Interviewer: The target is phosphoribosyl-dephospho-CoA transferase from Bradyrhizobium diazoefficiens.

Target sequence: MTSPCKHGDRPPGRHDLVFVSPAGWRAMLDARDDLAADSLLARWPKMRWPTIRRRALPHEATGVALGLPLPPSAGKKRVALLVEIDHVASVARPPSLQQARAYAPRNWWPTLDRLDGLALRHSVDARVYGSLAWQSLTGLDYVTGRSDLDVLFEFRSETDIDRFVADVAAIETSAPMRLDGELMSADGAAVNWREVHGGASELLVKSIERVVLLDRHQFISGATGS

Starting minibinder: MTKKELVEKLEEILQIARSWIEGKDDDAEMYKKELIKAVEEFASEAPEEDAKELVEHGIKFVESMENEYDSDISDKFLKIILMLEKKYSQ

Predicted complex (target, then binder):
């Protein structure tokens, strides 16, 4: 179980876990027939499981945009939620690699351990999202034989990003799964790690607000506080 | 189509793709139909090389959304849309 974020300190960022209040769940279920009819989704308020922050759609100008992936046994449905800010009870960071490890297939453990060690060496905070994160948060079966390992790499100003992604690629060569993941700056802007490793001169930069192209040097320079 | 109109069409395509990525599954067939229509409208008016590239990656995007979601495929499609918007905005 992930540690909860400090109550009310900051608005939820991309990939943050968001716990919706009982009143928020009641309001959503009352307004959405599709949610009310889903017996698995009814467990979310009962179990106090989180949702995840997602990028808002164009018509979602107010409120907090949240996502909720159901497990493969439920057809891998993706539930889009929108709540009033007053119904956000707490925010937490995604599970750490260590928190998620026990919920991963055993043959993933060496890769998780190597990624954890790599993150420590590079002053990167490594967290999981996607199937492993939801498996660790709920105990439900999300990870399949075809699942990627989705890692959020929150880097700092001192991080040598080019060396970091080269080391990630080296770890993947012996990994039993595909490593998917994003490099995220302190202000919540993220890029796919493979785009950086591949040497792209322009990067697709994703944030809560928008998706834009930035020059590679602009992203790295702005993200590291130069 | 003018360059301005091409940019407007690309913004429409971007908005549909983003909505599909973040939308609920009940709307998937609607997003697919809207995306295909918008891409075909762009392709009928855009320079041939640009139309071909967008269509090729749009097909991969649709296949990914319908079968096994692949963020690399979706990111590539969004990136091509944005690169074309930049091209036509100069």
């Amino acid at each position: 179980m992930t540690s909860p974020c400090k109550h009310g300190d900051r608005p939820p960022g991309r990939h943050d876990l968001v716990f919706v209040s009982p009143a928020g769940w009641r309001a959503m279920l009352d307004a959405r027939d599709d949610l009310a009819a889903d017996s698995l989704l009814a467990r979310w308020p009962k179990m106090r499981w989180p949702t995840i922050r997602r990028r808002a759609l164009p018509h979602e100008a107010t409120g907090v945009a949240l996502g909720l992936p159901l497990p493969p046994s439920a057809g891998k449905k993706r539930v889009a939620l929108l709540v009033e800010i007053d119904h956000v009870a707490s925010v937490a960071r995604p599970p750490s690699l260590q928190q998620a490890r026990a919920y991963a297939p055993r043959n993933w453990w060496p890769t998780l351990d190597r990624l954890d060690g790599l993150a420590l060496r590079h002053s990167v905070d490594a967290r999981v999202y996607g199937s492993l994160a939801w498996q660790s948060l709920t105990g439900l079966d999300y990870v399949t034989g075809r699942s990627d390992l989705d890692v959020l790499f929150e880097f700092r100003s001192e991080t040598d990003i080019d060396r970091f992604v080269a080391d990630v690629a080296a770890i993947e060569t012996s990994a039993p799964m595909r490593l998917d993941g994003e490099l995220m700056s302190a202000d919540g802007a993220a890029v796919n790690w493979r785009e950086v490793h591949g040497g792209a001169s322009e990067l697709l930069v994703k944030s809560i607000e928008r998706v834009v192209l930035l020059d590679r040097h602009q992203f790295i320079s702005g993200a590291t506080g130069s | 189509m003018t360059k301005k109109e091409l940019v407007e069409k690309l913004e429409e395509i971007l908005q549909i793709a983003r909505s599909w990525i973040e939308g609920k599954d009940d709307d998937a067939e609607m997003y697919k139909k809207e995306l295909i229509k918008a891409v075909e409208e762009f392709a009928s008016e855009a320079p041939e090389e640009d139309a071909k590239e967008l269509v090729e990656h749009g097909i991969k995007f649709v296949e990914s959304m319908e079968n096994e979601y692949d963020s690399d495929i979706s990111d590539k499609f969004l990136k091509i849309i944005l690169m074309l918007e930049k091209k036509y905005s100069q």

Designer: Every structure here is modelled, and every effect on binding is a prediction rather than a measurement.

Interviewer: Would E22L/K24D/M65E hurt how this binder sticks to the target?

Designer: No, it's predicted to help, and this mutant becomes the working design. The binder's loop residue Lys24 sits near the target's Arg32, positive against positive. Asp24 forms a salt bridge there instead and hydrogen-bonds to the backbone of target Ala80. The other two positions start with little contact: now Leu22, in helix 1, rests against target Arg55 and Leu57, and loop residue Glu65 pairs with target Arg146. Better charge matching probably contributes, but no single edit can take the credit.

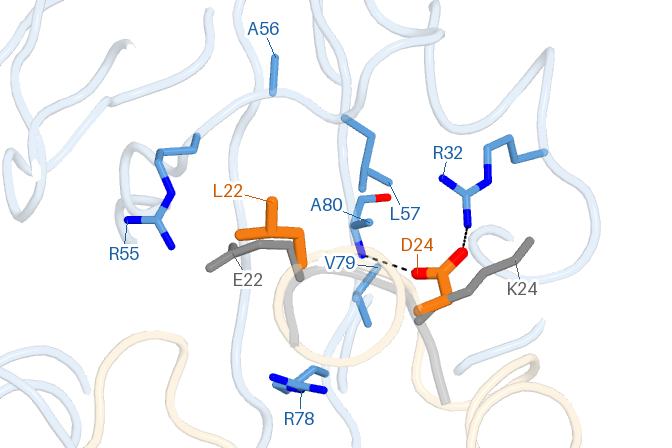
E22L and K24D near target Arg32, Arg55, Leu57 and Ala80, with old side chains gray, new ones orange and target residues blue. Each close-up shows one of several predicted models, with close polar atoms joined by dashes; some don't hold up in repeat predictions, and the text doesn't count them.

Interviewer: Is the K79R mutant predicted to bind more strongly?

Designer: No, it appears comparable, so Lys79 stays. At this helix 4 position, both side chains form a salt bridge with target Glu195 and a hydrogen bond to the backbone of target Glu202. Either positive group seems to serve.

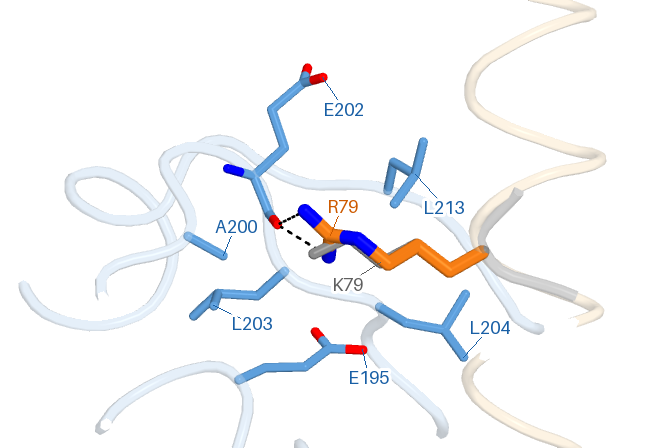
K79R with target Glu195, Glu202, Leu204 and Leu213.

Interviewer: Classify the effect of L22Q/E65D/N67E on binding: increased, decreased or unchanged?

Designer: Unchanged in the prediction, so the working design stands. Gln22 gives up target Leu57 but hydrogen-bonds with target Arg54 and Arg55. In the binder's loop, the shorter Asp65 switches from target Arg146 to Lys76. Glu67 pairs with that lysine too, losing asparagine's bond to the backbone of target Leu70. The gains and losses may cancel.

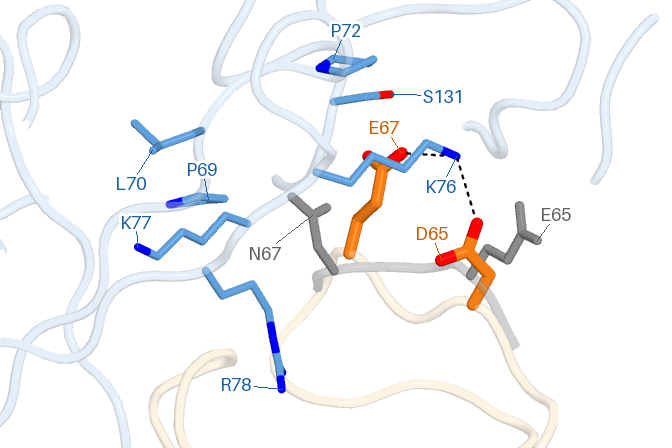
N67E and E65D with target Leu70, Lys76 and Arg78.

Interviewer: Does L22Q/K79F/K86R weaken or strengthen the binder's grip?

Designer: Neither, the modelled grip is essentially unchanged, and the mutant is set aside. Gln22 again bonds with target Arg54 and Arg55. Phe79 loses the salt bridge to target Glu195 but still lies against target Leu213. Arg86, also in helix 4, keeps the pairing with target Glu202 and adds a hydrogen bond to that leucine's backbone.

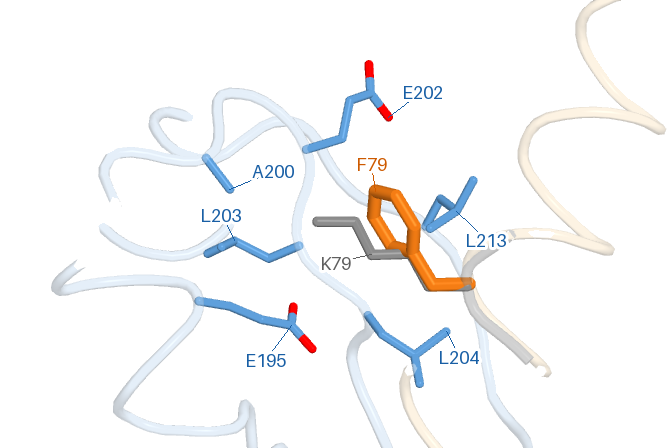
K79F with target Glu195, Glu202 and Leu213.

Interviewer: Is Y69I a gain-of-affinity edit?

Designer: No, it reduces predicted affinity, so Tyr69 stays. This loop residue nestles among target Ile52, Arg54, Gly67, Pro69 and Arg78, and hydrogen-bonds to the backbone of target Val79. With isoleucine, the binder shifts and the side chain only grazes target Arg146. A short, branched group probably cannot replace the flat ring.

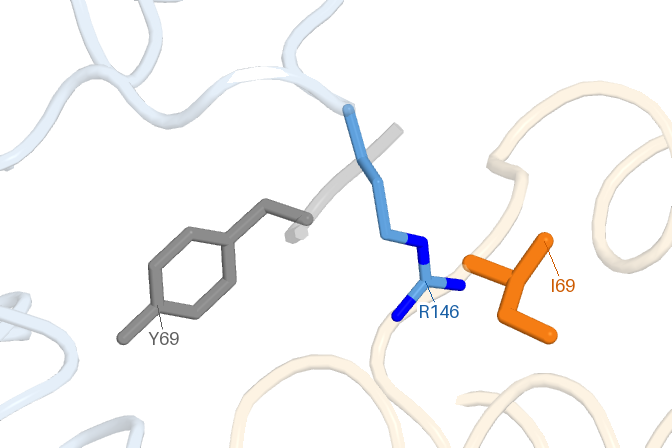
Y69I near target Arg146, with the old binder laid onto the new pose.

Interviewer: How should D24I/E68T/K79Y rank against the working design?

Designer: Below it in predicted binding, so it is dropped. Ile24 and Tyr79 still touch the target but lose the salt bridges to its Arg32 and Glu195. Loop residue Glu68 contacts target Arg78, Gly130 and Ser131, whereas Thr68 finds no lasting partner. The binder also moves, and any of the edits could be responsible.

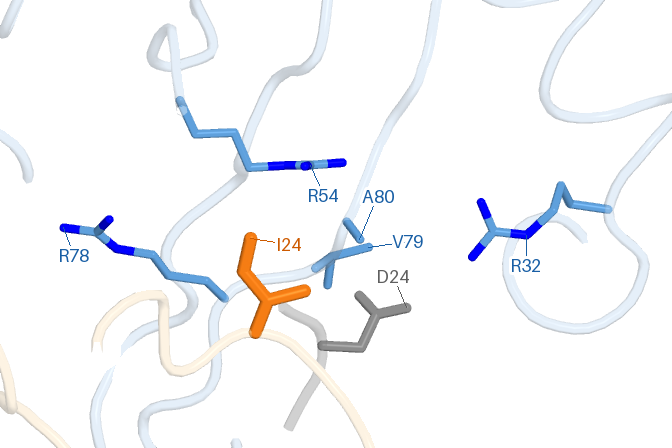
D24I with target Arg32, Arg54, Arg78 and Ala80.

Interviewer: Would D26E/E65M/D75N hurt binding?

Designer: Yes, it's predicted to hurt badly, and it isn't kept. Glu26, in helix 2, gains a salt bridge to target Lys77, but Met65 loses the one to target Arg146. In helix 4, neutral Asn75 offers target Lys206 a hydrogen bond in place of aspartate's salt bridge. The pose shifts, and the lost charges plausibly outweigh the new pairing.

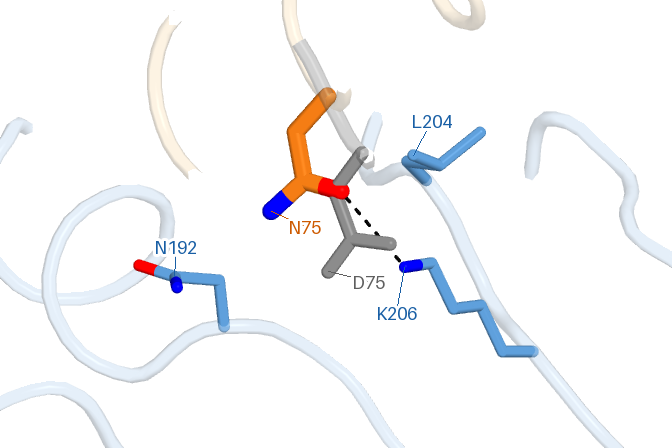
D75N with target Asn192, Leu204 and Lys206.

Interviewer: Is the S19L mutant predicted to bind more strongly?

Designer: No, it's expected to bind more weakly, so Ser19 stays. Both residues merely brush target Leu57 from helix 1. Farther away, binder Asn67 and Glu68 lose hydrogen bonds while other salt bridges form, but the local contacts don't explain the result.

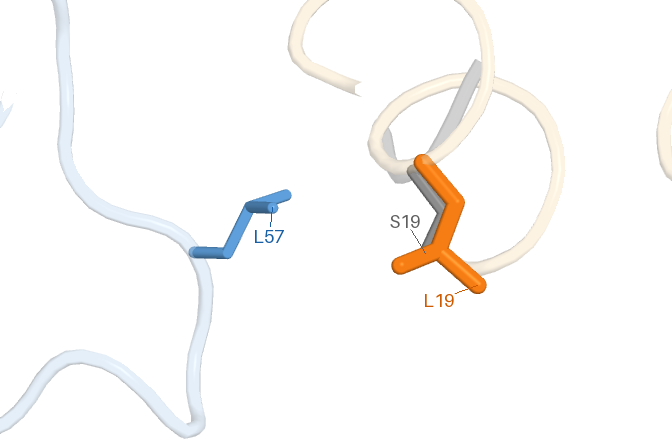
S19L with target Leu57.

Interviewer: Is binding increased, decreased or unchanged with I21Y/E68W/K79L?

Designer: Greatly decreased in the prediction, so the mutant is discarded. In the working design, the backbones of Ile21, in helix 1, and Glu68 bond to target Arg78, while Lys79 pairs with target Glu195. The mutant can't be placed reliably on the target, so its contacts offer no explanation.

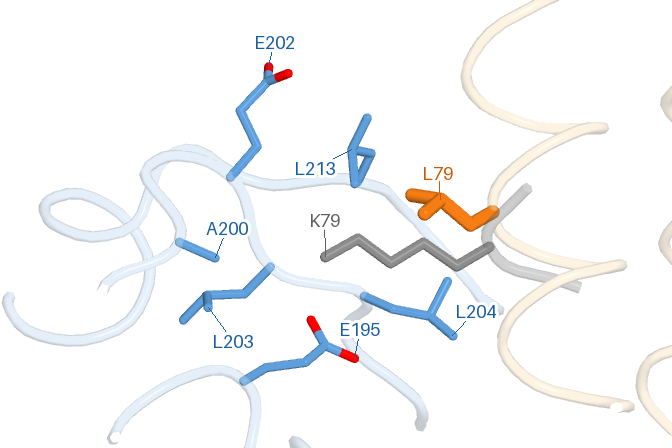
K79L with target Glu195, Glu202 and Leu213.

Interviewer: Does L22Q alone weaken or strengthen the grip?

Designer: It slightly strengthens the predicted grip and joins the working design. Glutamine still leans on target Arg55 and adds a hydrogen bond to its backbone, which leucine's side chain cannot make. Binder Asp70 also moves its salt bridge from target Lys206 to Arg55. The accompanying edits may mask this small benefit in the earlier mutants.

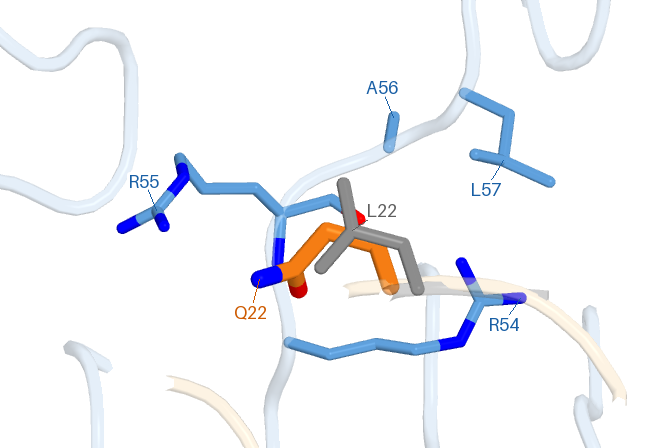
L22Q with target Arg54, Arg55 and Leu57.

Interviewer: Is Y69F a gain-of-affinity edit?

Designer: Yes, computed affinity improves slightly, and the edit is carried forward. Phenylalanine keeps the ring against target Ile52, Arg54, Gly67 and Arg78. Together with Y69I, this suggests that the ring matters and the hydroxyl is dispensable, though the unchanged packing doesn't explain the gain.

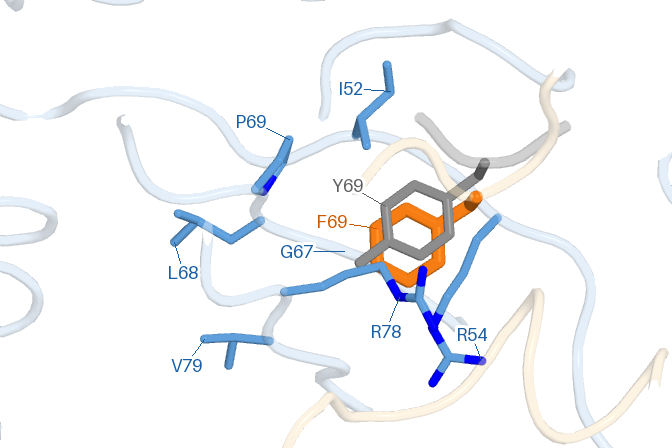
Y69F with target Ile52, Arg54, Gly67 and Arg78.

Interviewer: Where should D75M rank against the working design?

Designer: Far below it in predicted binding, so Asp75 stays. Methionine touches target Asn192, Glu195 and Leu204, but the salt bridge to target Lys206 disappears and the binder shifts. That pairing seems important, which also fits the mutant containing D75N.

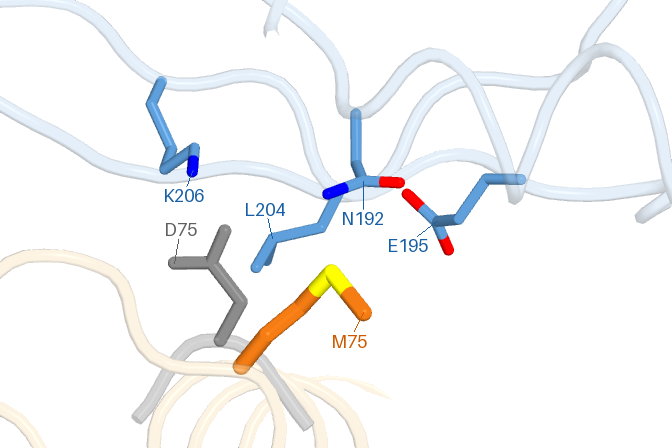
D75M with target Asn192, Glu195, Leu204 and Lys206.

Interviewer: Would G23D hurt how the binder sticks?

Designer: Yes, it's predicted to hurt a great deal, so Gly23 stays. This loop position keeps its backbone bond to target Arg78, but neighbouring Gln22 loses its hold on target Arg55. Glycine may allow a turn that aspartate strains.

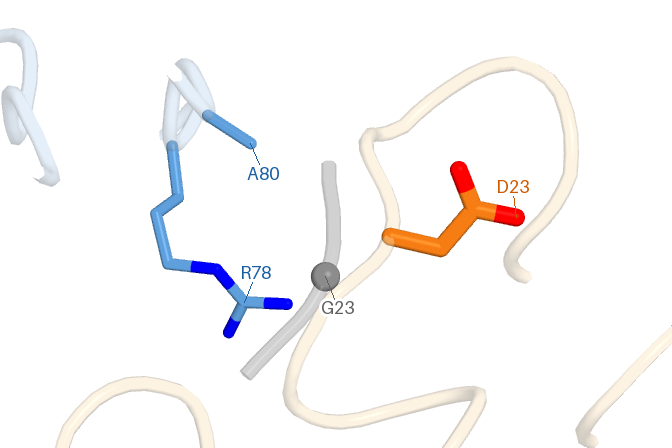
G23D with target Arg78 and Ala80.

Interviewer: Is the M83V mutant predicted to bind more strongly?

Designer: No, it's expected to bind far more weakly, so Met83 stays. Both side chains meet target Leu213 from helix 4, although distant binder Gln22 again loses contacts with target Arg55. Valine is shorter and less suited to helices, but the contacts don't clearly explain so large a drop.

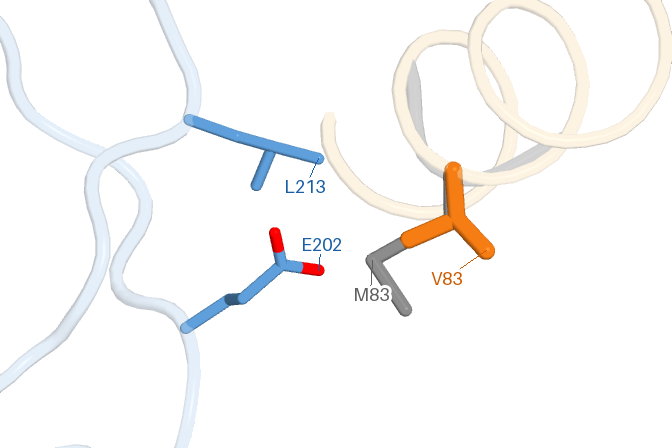
M83V with target Glu202 and Leu213.

Interviewer: Which design comes out best overall?

Designer: The one carrying E22Q/K24D/M65E/Y69F. It is predicted to bind far better than the start, with a confidently modelled interface.

Final sequence: MTKKELVEKLEEILQIARSWIQGDDDDAEMYKKELIKAVEEFASEAPEEDAKELVEHGIKFVESEENEFDSDISDKFLKIILMLEKKYSQ

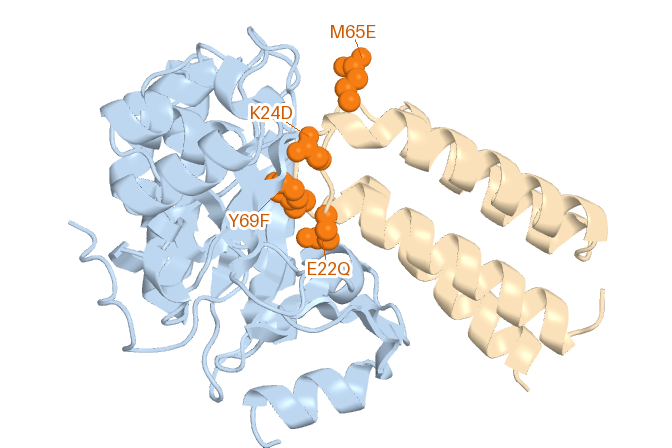
The final complex, with the target pale blue, the binder pale orange and side chains that differ from the start as orange spheres.

Interviewer: What does this target want from a binder?

Designer: The predictions favor acidic side chains facing its positive ones: binder Asp24, Glu65 and Asp75 opposite target Arg32, Arg146 and Lys206. They also favor an aromatic ring at binder position 69, with phenylalanine slightly ahead, glutamine at 22 and glycine at 23, in a stretch whose backbone holds target Arg78. Along helix 4, Leu78, Leu82 and Met83 cover the target's hydrophobic patch around Leu204 and Leu213, while position 79 accepts lysine or arginine.

They argue against removing the binder's charge at 75 or its ring at 69, and against aspartate at 23, valine at 83 or leucine at 19, even though those last three leave their own contacts looking intact.